User: My target is dynein light chain Tctex-type 1 from Spirotrichea. Where does this 71-residue minibinder sit on it?

Target: MENMDDDMDFNSEQVQKVAQQAVELVVGSDNIVYQKDKVNQWCQQIIETCIKDLAKLQKPFKYAVTCIITQNNGSGLQTAATAYWETKKDGLISVQLGSATFYCIVTIFAMSI

Starting binder: NPNFPKKGSETVKLKDSSETMNVAVLDPKGEEVTITATVDGNKVTVDIEFVDKDTGDVRKVSQTLTLTEPQ

Predicted starting complex, target first:
């Protein structure tokens, strides 16, 4: 009988994989190019995918998921995240996908219950 | 001040562009969640605040986005 680490602890690799897979599913195809009218839908699809997959983990966490897609036209985008929380229990991951025409950044904050 | 529901998503437009940022929360306890977006020039700050129903403890997370123009 195994005692799995996934019952109580934040698993950053698992959460990062959730975010990475969601981004790749929605905007990971080489055919996807920046379209101003589609960005909101893509972000919503990414976030919904993240929420569904995080819920499947059945871990005692609440999550906040942010997603932004911005045009890659020579402009820069920098992000920084901070939190006031329990440092040993809570966690943060960020995933970025870049293409010739856009950047997509997903951040997941996990806060233990 | 406008607050987001504790379960849902919201689009935040940046002041100097039509950039879209979506935020969503999964909260099994259904706690009160406040999401505030503040725009200051080329920076957007999104603050997410949770209030624990059992203890009254407040947890905050914050993300700042900085957009740099191509020039």
């Amino acid at each position: 009988m195994e005692n799995m680490d996934d019952d109580m602890d934040f698993n950053s690799e698992q959460v990062q994989k959730v975010a990475q897979q969601a981004v790749e599913l929605v905007v990971g195809s080489d055919n996807i190019v920046y379209q101003k009218d589609k960005v909101n839908q893509w972000c919503q699809q990414i976030i919904e995918t993240c929420i569904k997959d995080l819920a499947k983990l059945q871990k005692p966490f609440k999550y906040a998921v942010t997603c932004i897609i911005t045009q890659n036209n020579g402009s820069g985008l920098q992000t920084a995240a901070t939190a006031y929380w329990e440092t040993k229990k809570d966690g943060l991951i960020s995933v970025q996908l870049g293409s010739a025409t856009f950047y997509c950044i997903v951040t997941i904050f996990a806060m233990s219950i | 001040n406008p607050n987001f529901p504790k379960k849902g998503s919201e689009t935040v437009k940046l002041k100097d562009s039509s950039e879209t940022m979506n935020v969503a929360v999964l909260d099994p306890k259904g706690e009160e969640v406040t999401i505030t977006a503040t725009v200051d020039g080329n920076k957007v700050t999104v603050d997410i605040e949770f209030v624990d129903k059992d203890t009254g403890d407040v947890r905050k997370v914050s993300q700042t986005l900085t957009l740099t123009e191509p020039q």

Advisor: Binder strand 2 pairs with the target strand around Y63 to C67, beside a helix, while binder strand 5 pairs with target G76 to Y84. All structures and binding effects here are computed, not measured.

User: What does M21F do to binding?

Advisor: M21, on strand 2, rests against target T66 and I68. Predicted binding holds steady. Phenylalanine touches the same pair, so its ring apparently adds little. The starting design remains the baseline, which only an improvement replaces.

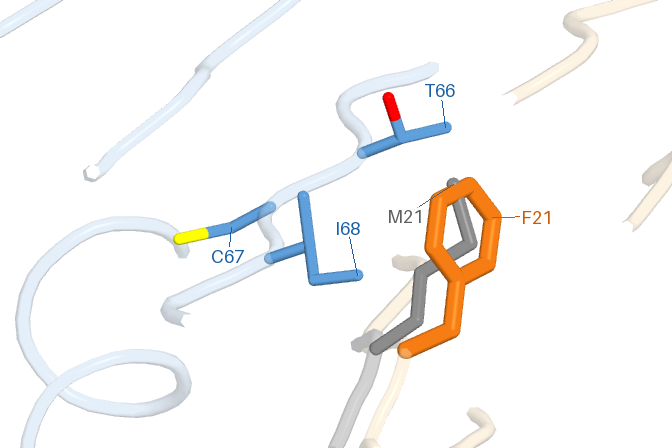
M21F beside target T66, C67 and I68, with the old side chain gray, the new one orange and target residues blue. The close-ups each come from a single predicted structure, whose polar contacts are dashed; the description keeps to bonds found in a majority of the models.

User: If I48N were made, would you call the result a stronger or weaker binder?

Advisor: I48, on strand 4, contacts target A64. The variant is predicted to be weaker. No reliable bound arrangement emerges, but a polar amide plausibly suits this nonpolar spot poorly.

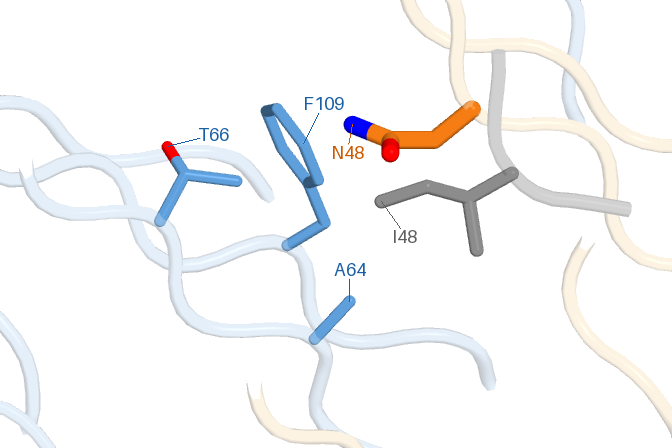
I48N with target A64, T66 and F109.

User: How do E69T and P70S change affinity for the target?

Advisor: In the binder's tail, E69 grazes target S75, and P70 lies against G74 and S75. Predicted affinity is about unchanged. T69 still grazes S75, while S70 makes no lasting contact, suggesting that the proline's packing is dispensable.

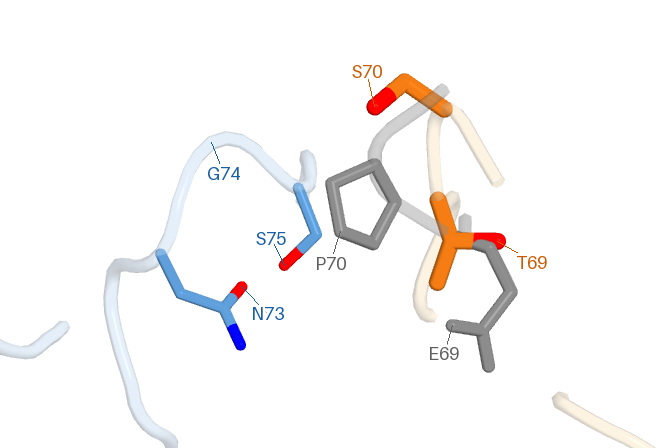
P70S and E69T with target N73, G74 and S75.

User: Does the variant with V23L and R59L show enhanced affinity over the baseline?

Advisor: V23, on strand 2, touches target T66. R59, on strand 5, forms a salt bridge with target D90 and a hydrogen bond to the S112 backbone. Predicted affinity is comparable. L23 keeps the T66 contact and L59 meets target M111, so nonpolar packing may offset the lost polar bonds.

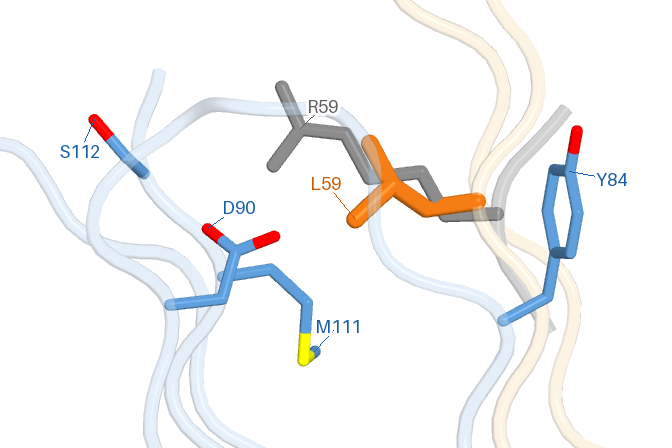
R59L with target Y84, D90, M111 and S112.

User: What do L26K and V61L do to binding?

Advisor: L26, on strand 2, nestles among target I51, L54, A55 and Y63. V61, on strand 5, touches target A83, W85 and F109. The changes weaken predicted binding. K26 keeps its backbone bond to Y63 but packs only against I51, and L61 retains only F109. A charge in a hydrophobic pocket is a likely cost, though neither change is tested alone.

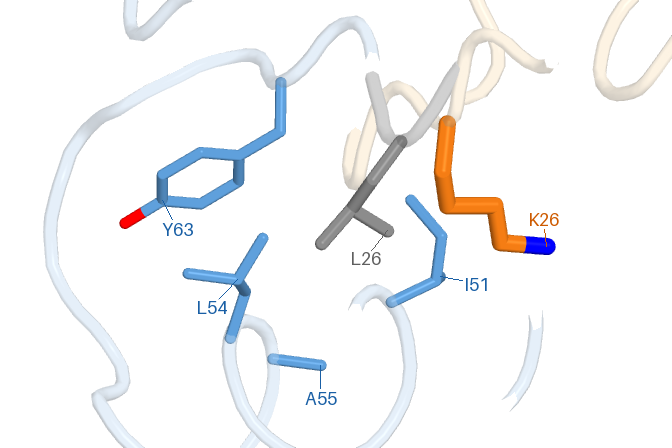
L26K with target I51, L54, A55 and Y63.

User: Would V61A make a stronger or weaker binder?

Advisor: This trims the valine lying against target A83, W85 and F109. The prediction is neither: comparable to before. Alanine still reaches both aromatic rings, and binder I48 now contacts F109 too, so a small nonpolar residue seems sufficient.

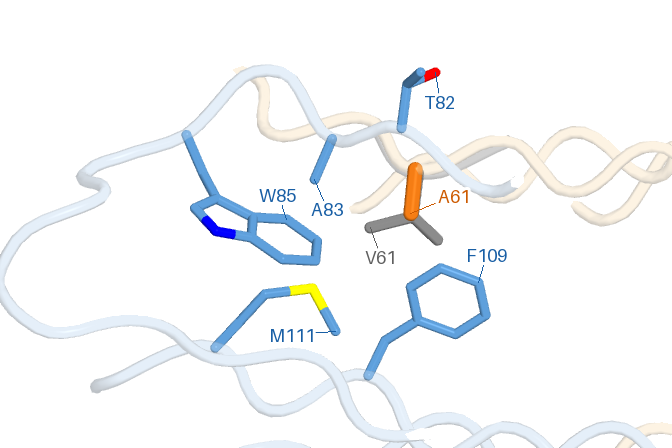
V61A with target A83, W85 and F109.

User: How do R59T and V61K change affinity?

Advisor: R59 bonds to target D90 and S112, and V61 faces that aromatic patch. Predicted affinity falls sharply, and the binder has no dependable placement. Since the arginine was replaced earlier without harm, burying lysine's charge is the likelier cause, although threonine may contribute.

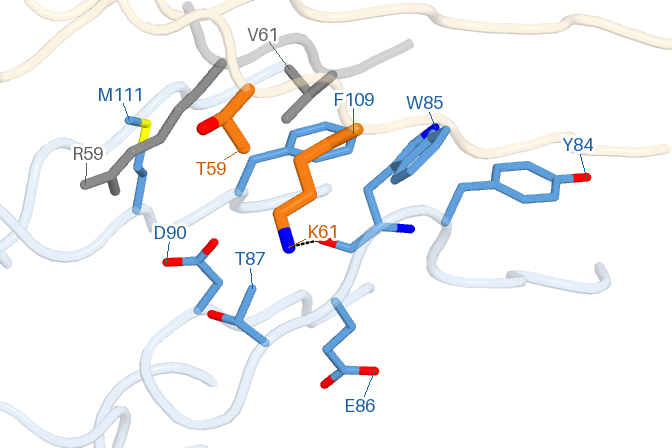
V61K and R59T with target W85, D90, F109 and M111.

User: Do E19D and K29S enhance affinity over the baseline?

Advisor: E19, on strand 2, touches and hydrogen-bonds to target T70, while loop residue K29 leans on target I113. No, predicted affinity is comparable. D19 adds a hydrogen bond to target Y34, S29 only brushes target K62 and I113, and binder E31 loses its salt bridge to K62. Gains and losses may cancel.

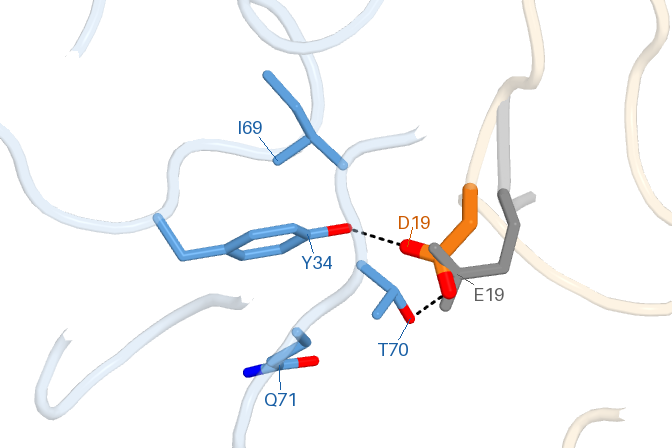
E19D with target Y34 and T70.

User: What do V61R and S62Y do to binding?

Advisor: V61 sits against target A83, W85 and F109, and S62 pairs its backbone with target T82. Modelled binding weakens. Y62 keeps that pairing and adds packing on T82. R61 trades W85 for target M111 and bridges to D90, while binder R59 loses its own bridge there. Position 61 again seems ill-suited to charge, though tyrosine's share is unknown.

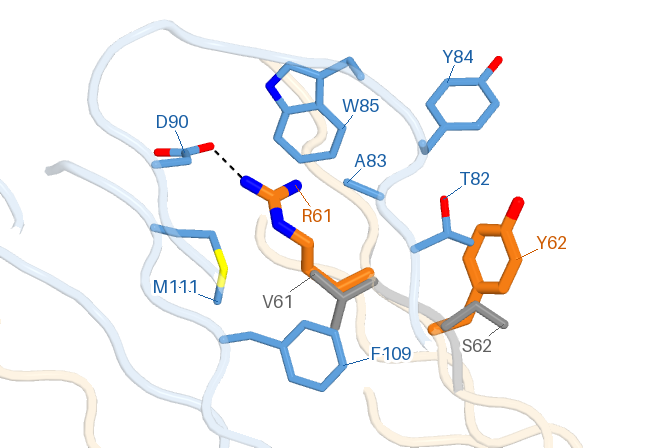
V61R and S62Y with target T82, W85, D90 and F109.

User: With D57K and Q63E, would you call the binder stronger or weaker?

Advisor: Both lie on strand 5, where D57 has no stable contact and Q63 hydrogen-bonds to target T66 and T107. It is predicted to be stronger, and both changes enter the baseline. E63 keeps those bonds, K57 just reaches target E86, and binder D27 gains a salt bridge to target K62. A positive charge replacing a negative one near E86 may help, but this variant cannot separate the two changes.

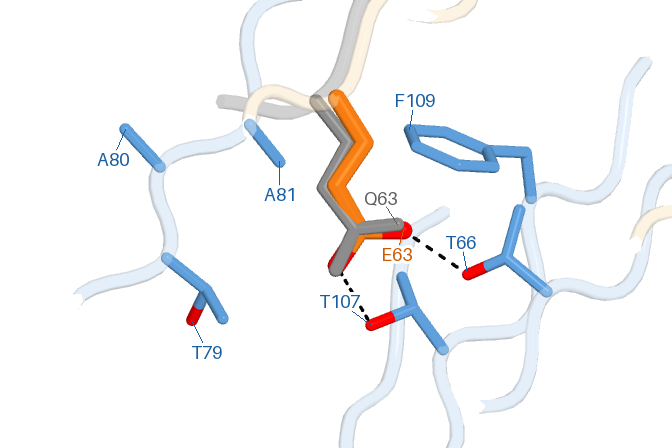
Q63E with target T66, T79 and T107.

User: How do K7L and E31R change affinity?

Advisor: K7, on strand 1, forms a salt bridge with target E48, as loop residue E31 does with target K62. Computed affinity drops greatly. Neither replacement holds a contact. Losing both bridges while bringing a positive charge near K62 could explain it.

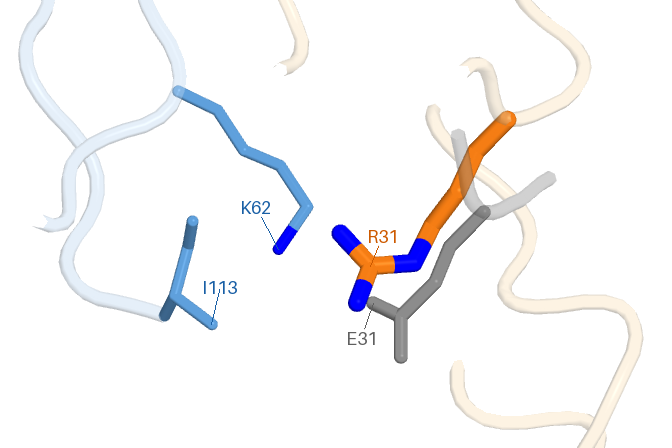
E31R with target K62 and I113.

User: Does the variant with P2I and F50Q show enhanced affinity?

Advisor: P2, in a loop, has no regular target partner, while F50, on strand 4, lies against target K62 and M111. No, predicted affinity is diminished. I2 also lacks a partner, and Q50 retains only M111. The lost ring, which could cover the lysine's hydrocarbon stem, is the likelier cause.

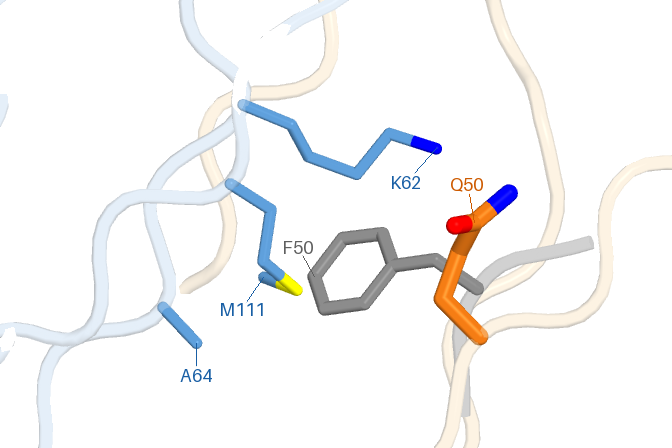
F50Q with target K62, A64 and M111.

User: What do E19L and E31D do to binding?

Advisor: In this baseline, E19 touches target I68 and T70, hydrogen-bonding to the latter, and E31 bridges to target K62. Predicted binding strengthens, so both changes carry forward. D31 preserves the bridge, L19 rests on I68, and binder T20 gains a backbone bond with target I69. Extended strand pairing may be the benefit, though neither change is isolated.

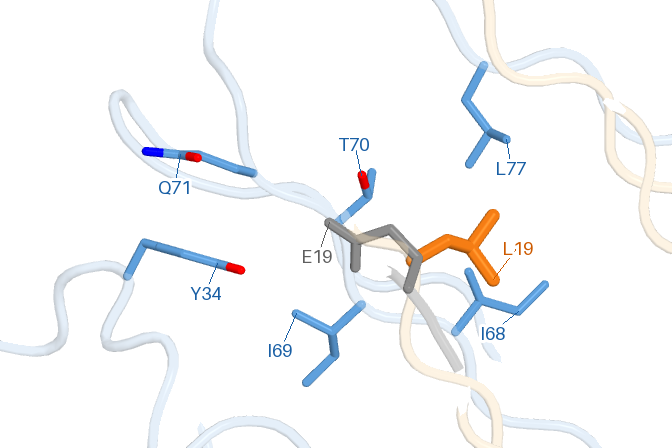
E19L with target I68, I69 and T70.

User: Would E63Q give a stronger or weaker binder?

Advisor: E63 hydrogen-bonds to target T66 and T107. Neither: predicted binding is comparable, and E63 stays. Glutamine makes the same bonds, so charge seems unimportant here, which points to D57K as the source of the earlier gain.

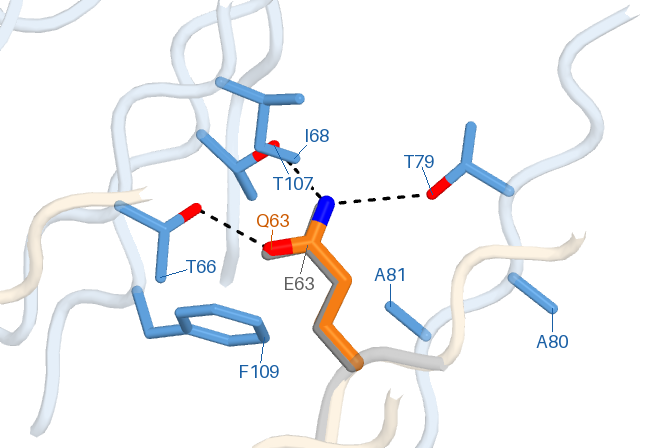
E63Q with target T66 and T107.

User: How does L65A change affinity?

Advisor: L65, on strand 5, presses against target I68 and T79. The change raises predicted affinity and joins the baseline. Alanine only skims target I68 and L77 to T79, while binder M21 picks up contact with target T66. Less bulk may let the strands settle, but the contacts do not clearly explain the gain.

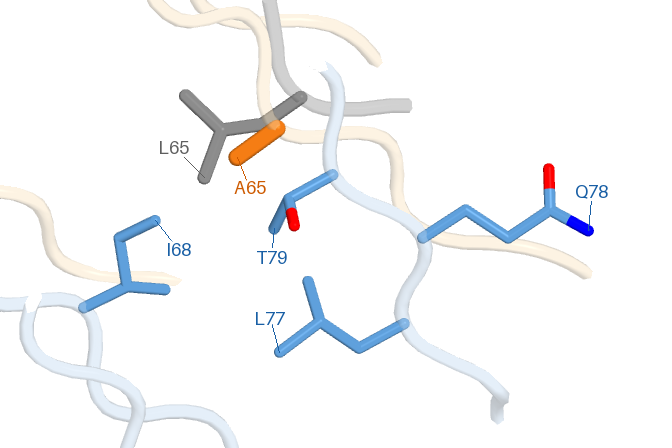
L65A with target I68, L77, Q78 and T79.

User: Do S18T and K60E enhance affinity over that baseline?

Advisor: S18, on strand 2, lightly contacts target Y34 and I69 to Q71, while K60, on strand 5, shares a backbone bond with target Y84. No, computed affinity is comparable. E60 keeps that bond, which needs no particular side chain. T18 hydrogen-bonds to Y34, T70 and Q71, perhaps merely replacing bonds to water.

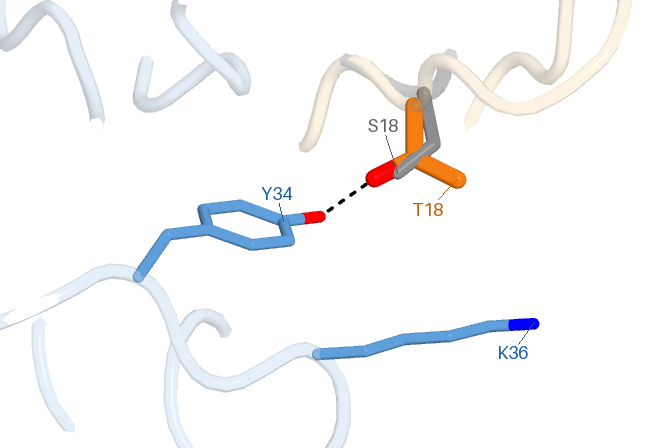
S18T with target Y34 and K36.

User: What do D16T and L19H do to binding?

Advisor: Loop residue D16 has no persistent contact, and L19 now sits loosely by target I68, I69, T70 and L77. Binding is predicted to weaken. T16 stays unengaged, H19 lies on T70, and binder N22 loses its hydrogen bond to target N40. Histidine may suit this largely nonpolar spot less well than leucine, but the cause is uncertain.

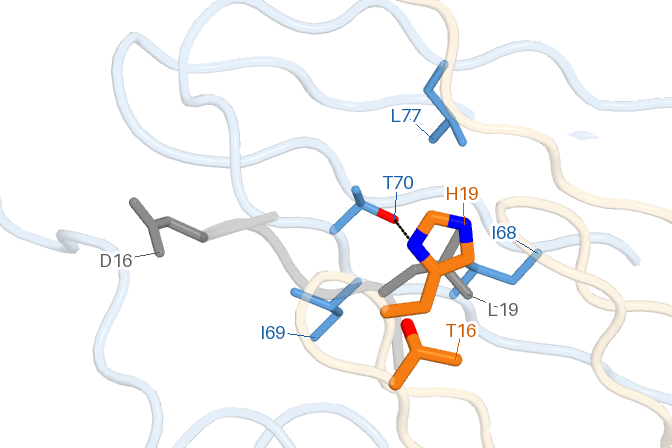
L19H and D16T with target I68, I69, T70 and L77.

User: If F50R were made, would the binder be stronger or weaker?

Advisor: F50 covers target K62 and M111. The prediction is weaker. Arginine keeps both contacts and even hydrogen-bonds to the target Y63 backbone, while binder P28 loses touch with target I113. As with glutamine, a polar side chain seems a poor substitute for the ring, and this one puts like charge beside K62.

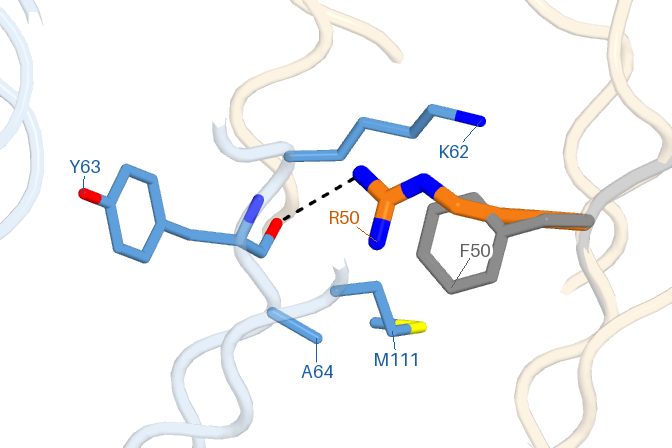
F50R with target K62, Y63 and M111.

User: How does N22V change affinity?

Advisor: N22, on strand 2, hydrogen-bonds to target N40, touches C43 and pairs with the C67 backbone. Expected affinity is about unchanged. Valine keeps the last two and exchanges the N40 bond for packing against target I47, apparently an even trade.

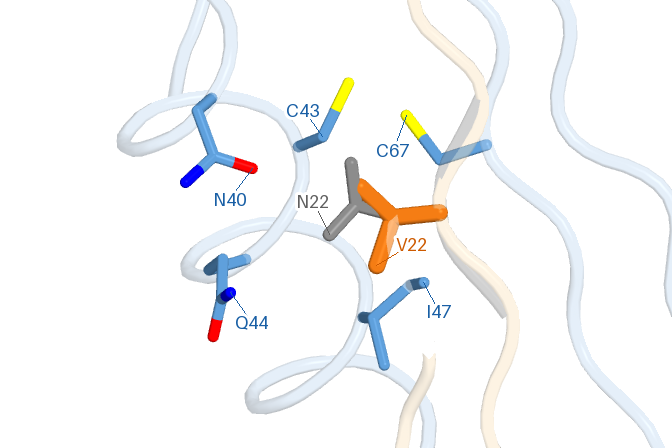
N22V with target N40, C43, I47 and C67.

User: Which design ranks best overall?

Advisor: The one carrying E19L, E31D, D57K, Q63E and L65A. It is predicted to bind far better than the start, with a confidently modelled interface.

Its sequence: NPNFPKKGSETVKLKDSSLTMNVAVLDPKGDEVTITATVDGNKVTVDIEFVDKDTGKVRKVSETATLTEPQ

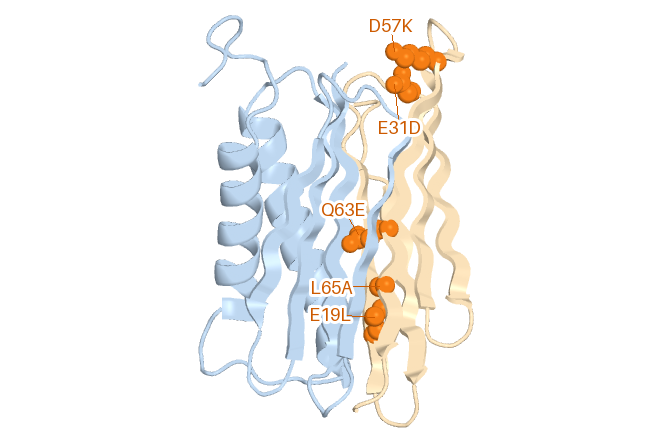
The final complex, with the target pale blue, the binder pale orange and side chains that differ from the start as orange spheres.

User: What does this target want from a binder?

Advisor: The predictions favor two strands pairing with the target's backbone, supported by hydrophobic binder residues: L26 against the helix, I48 on target A64, and F50 over target K62 and M111. They favor small nonpolar side chains on strand 5, valine or alanine at 61 and alanine at 65, with glutamine or glutamate at 63 to bond to target T66 and T107. With less certainty, since the changes came in pairs, they favor leucine at 19, an acid at 31 near target K62, and lysine at 57, which bridges to target E86 in the final model.

They disfavor polar replacements at binder positions 48 and 50 and, again from paired changes, positive charge at 26, 31 or 61. Extra hydrogen bonds alone are no assurance of better predicted binding, especially when they cost a hydrophobic side chain.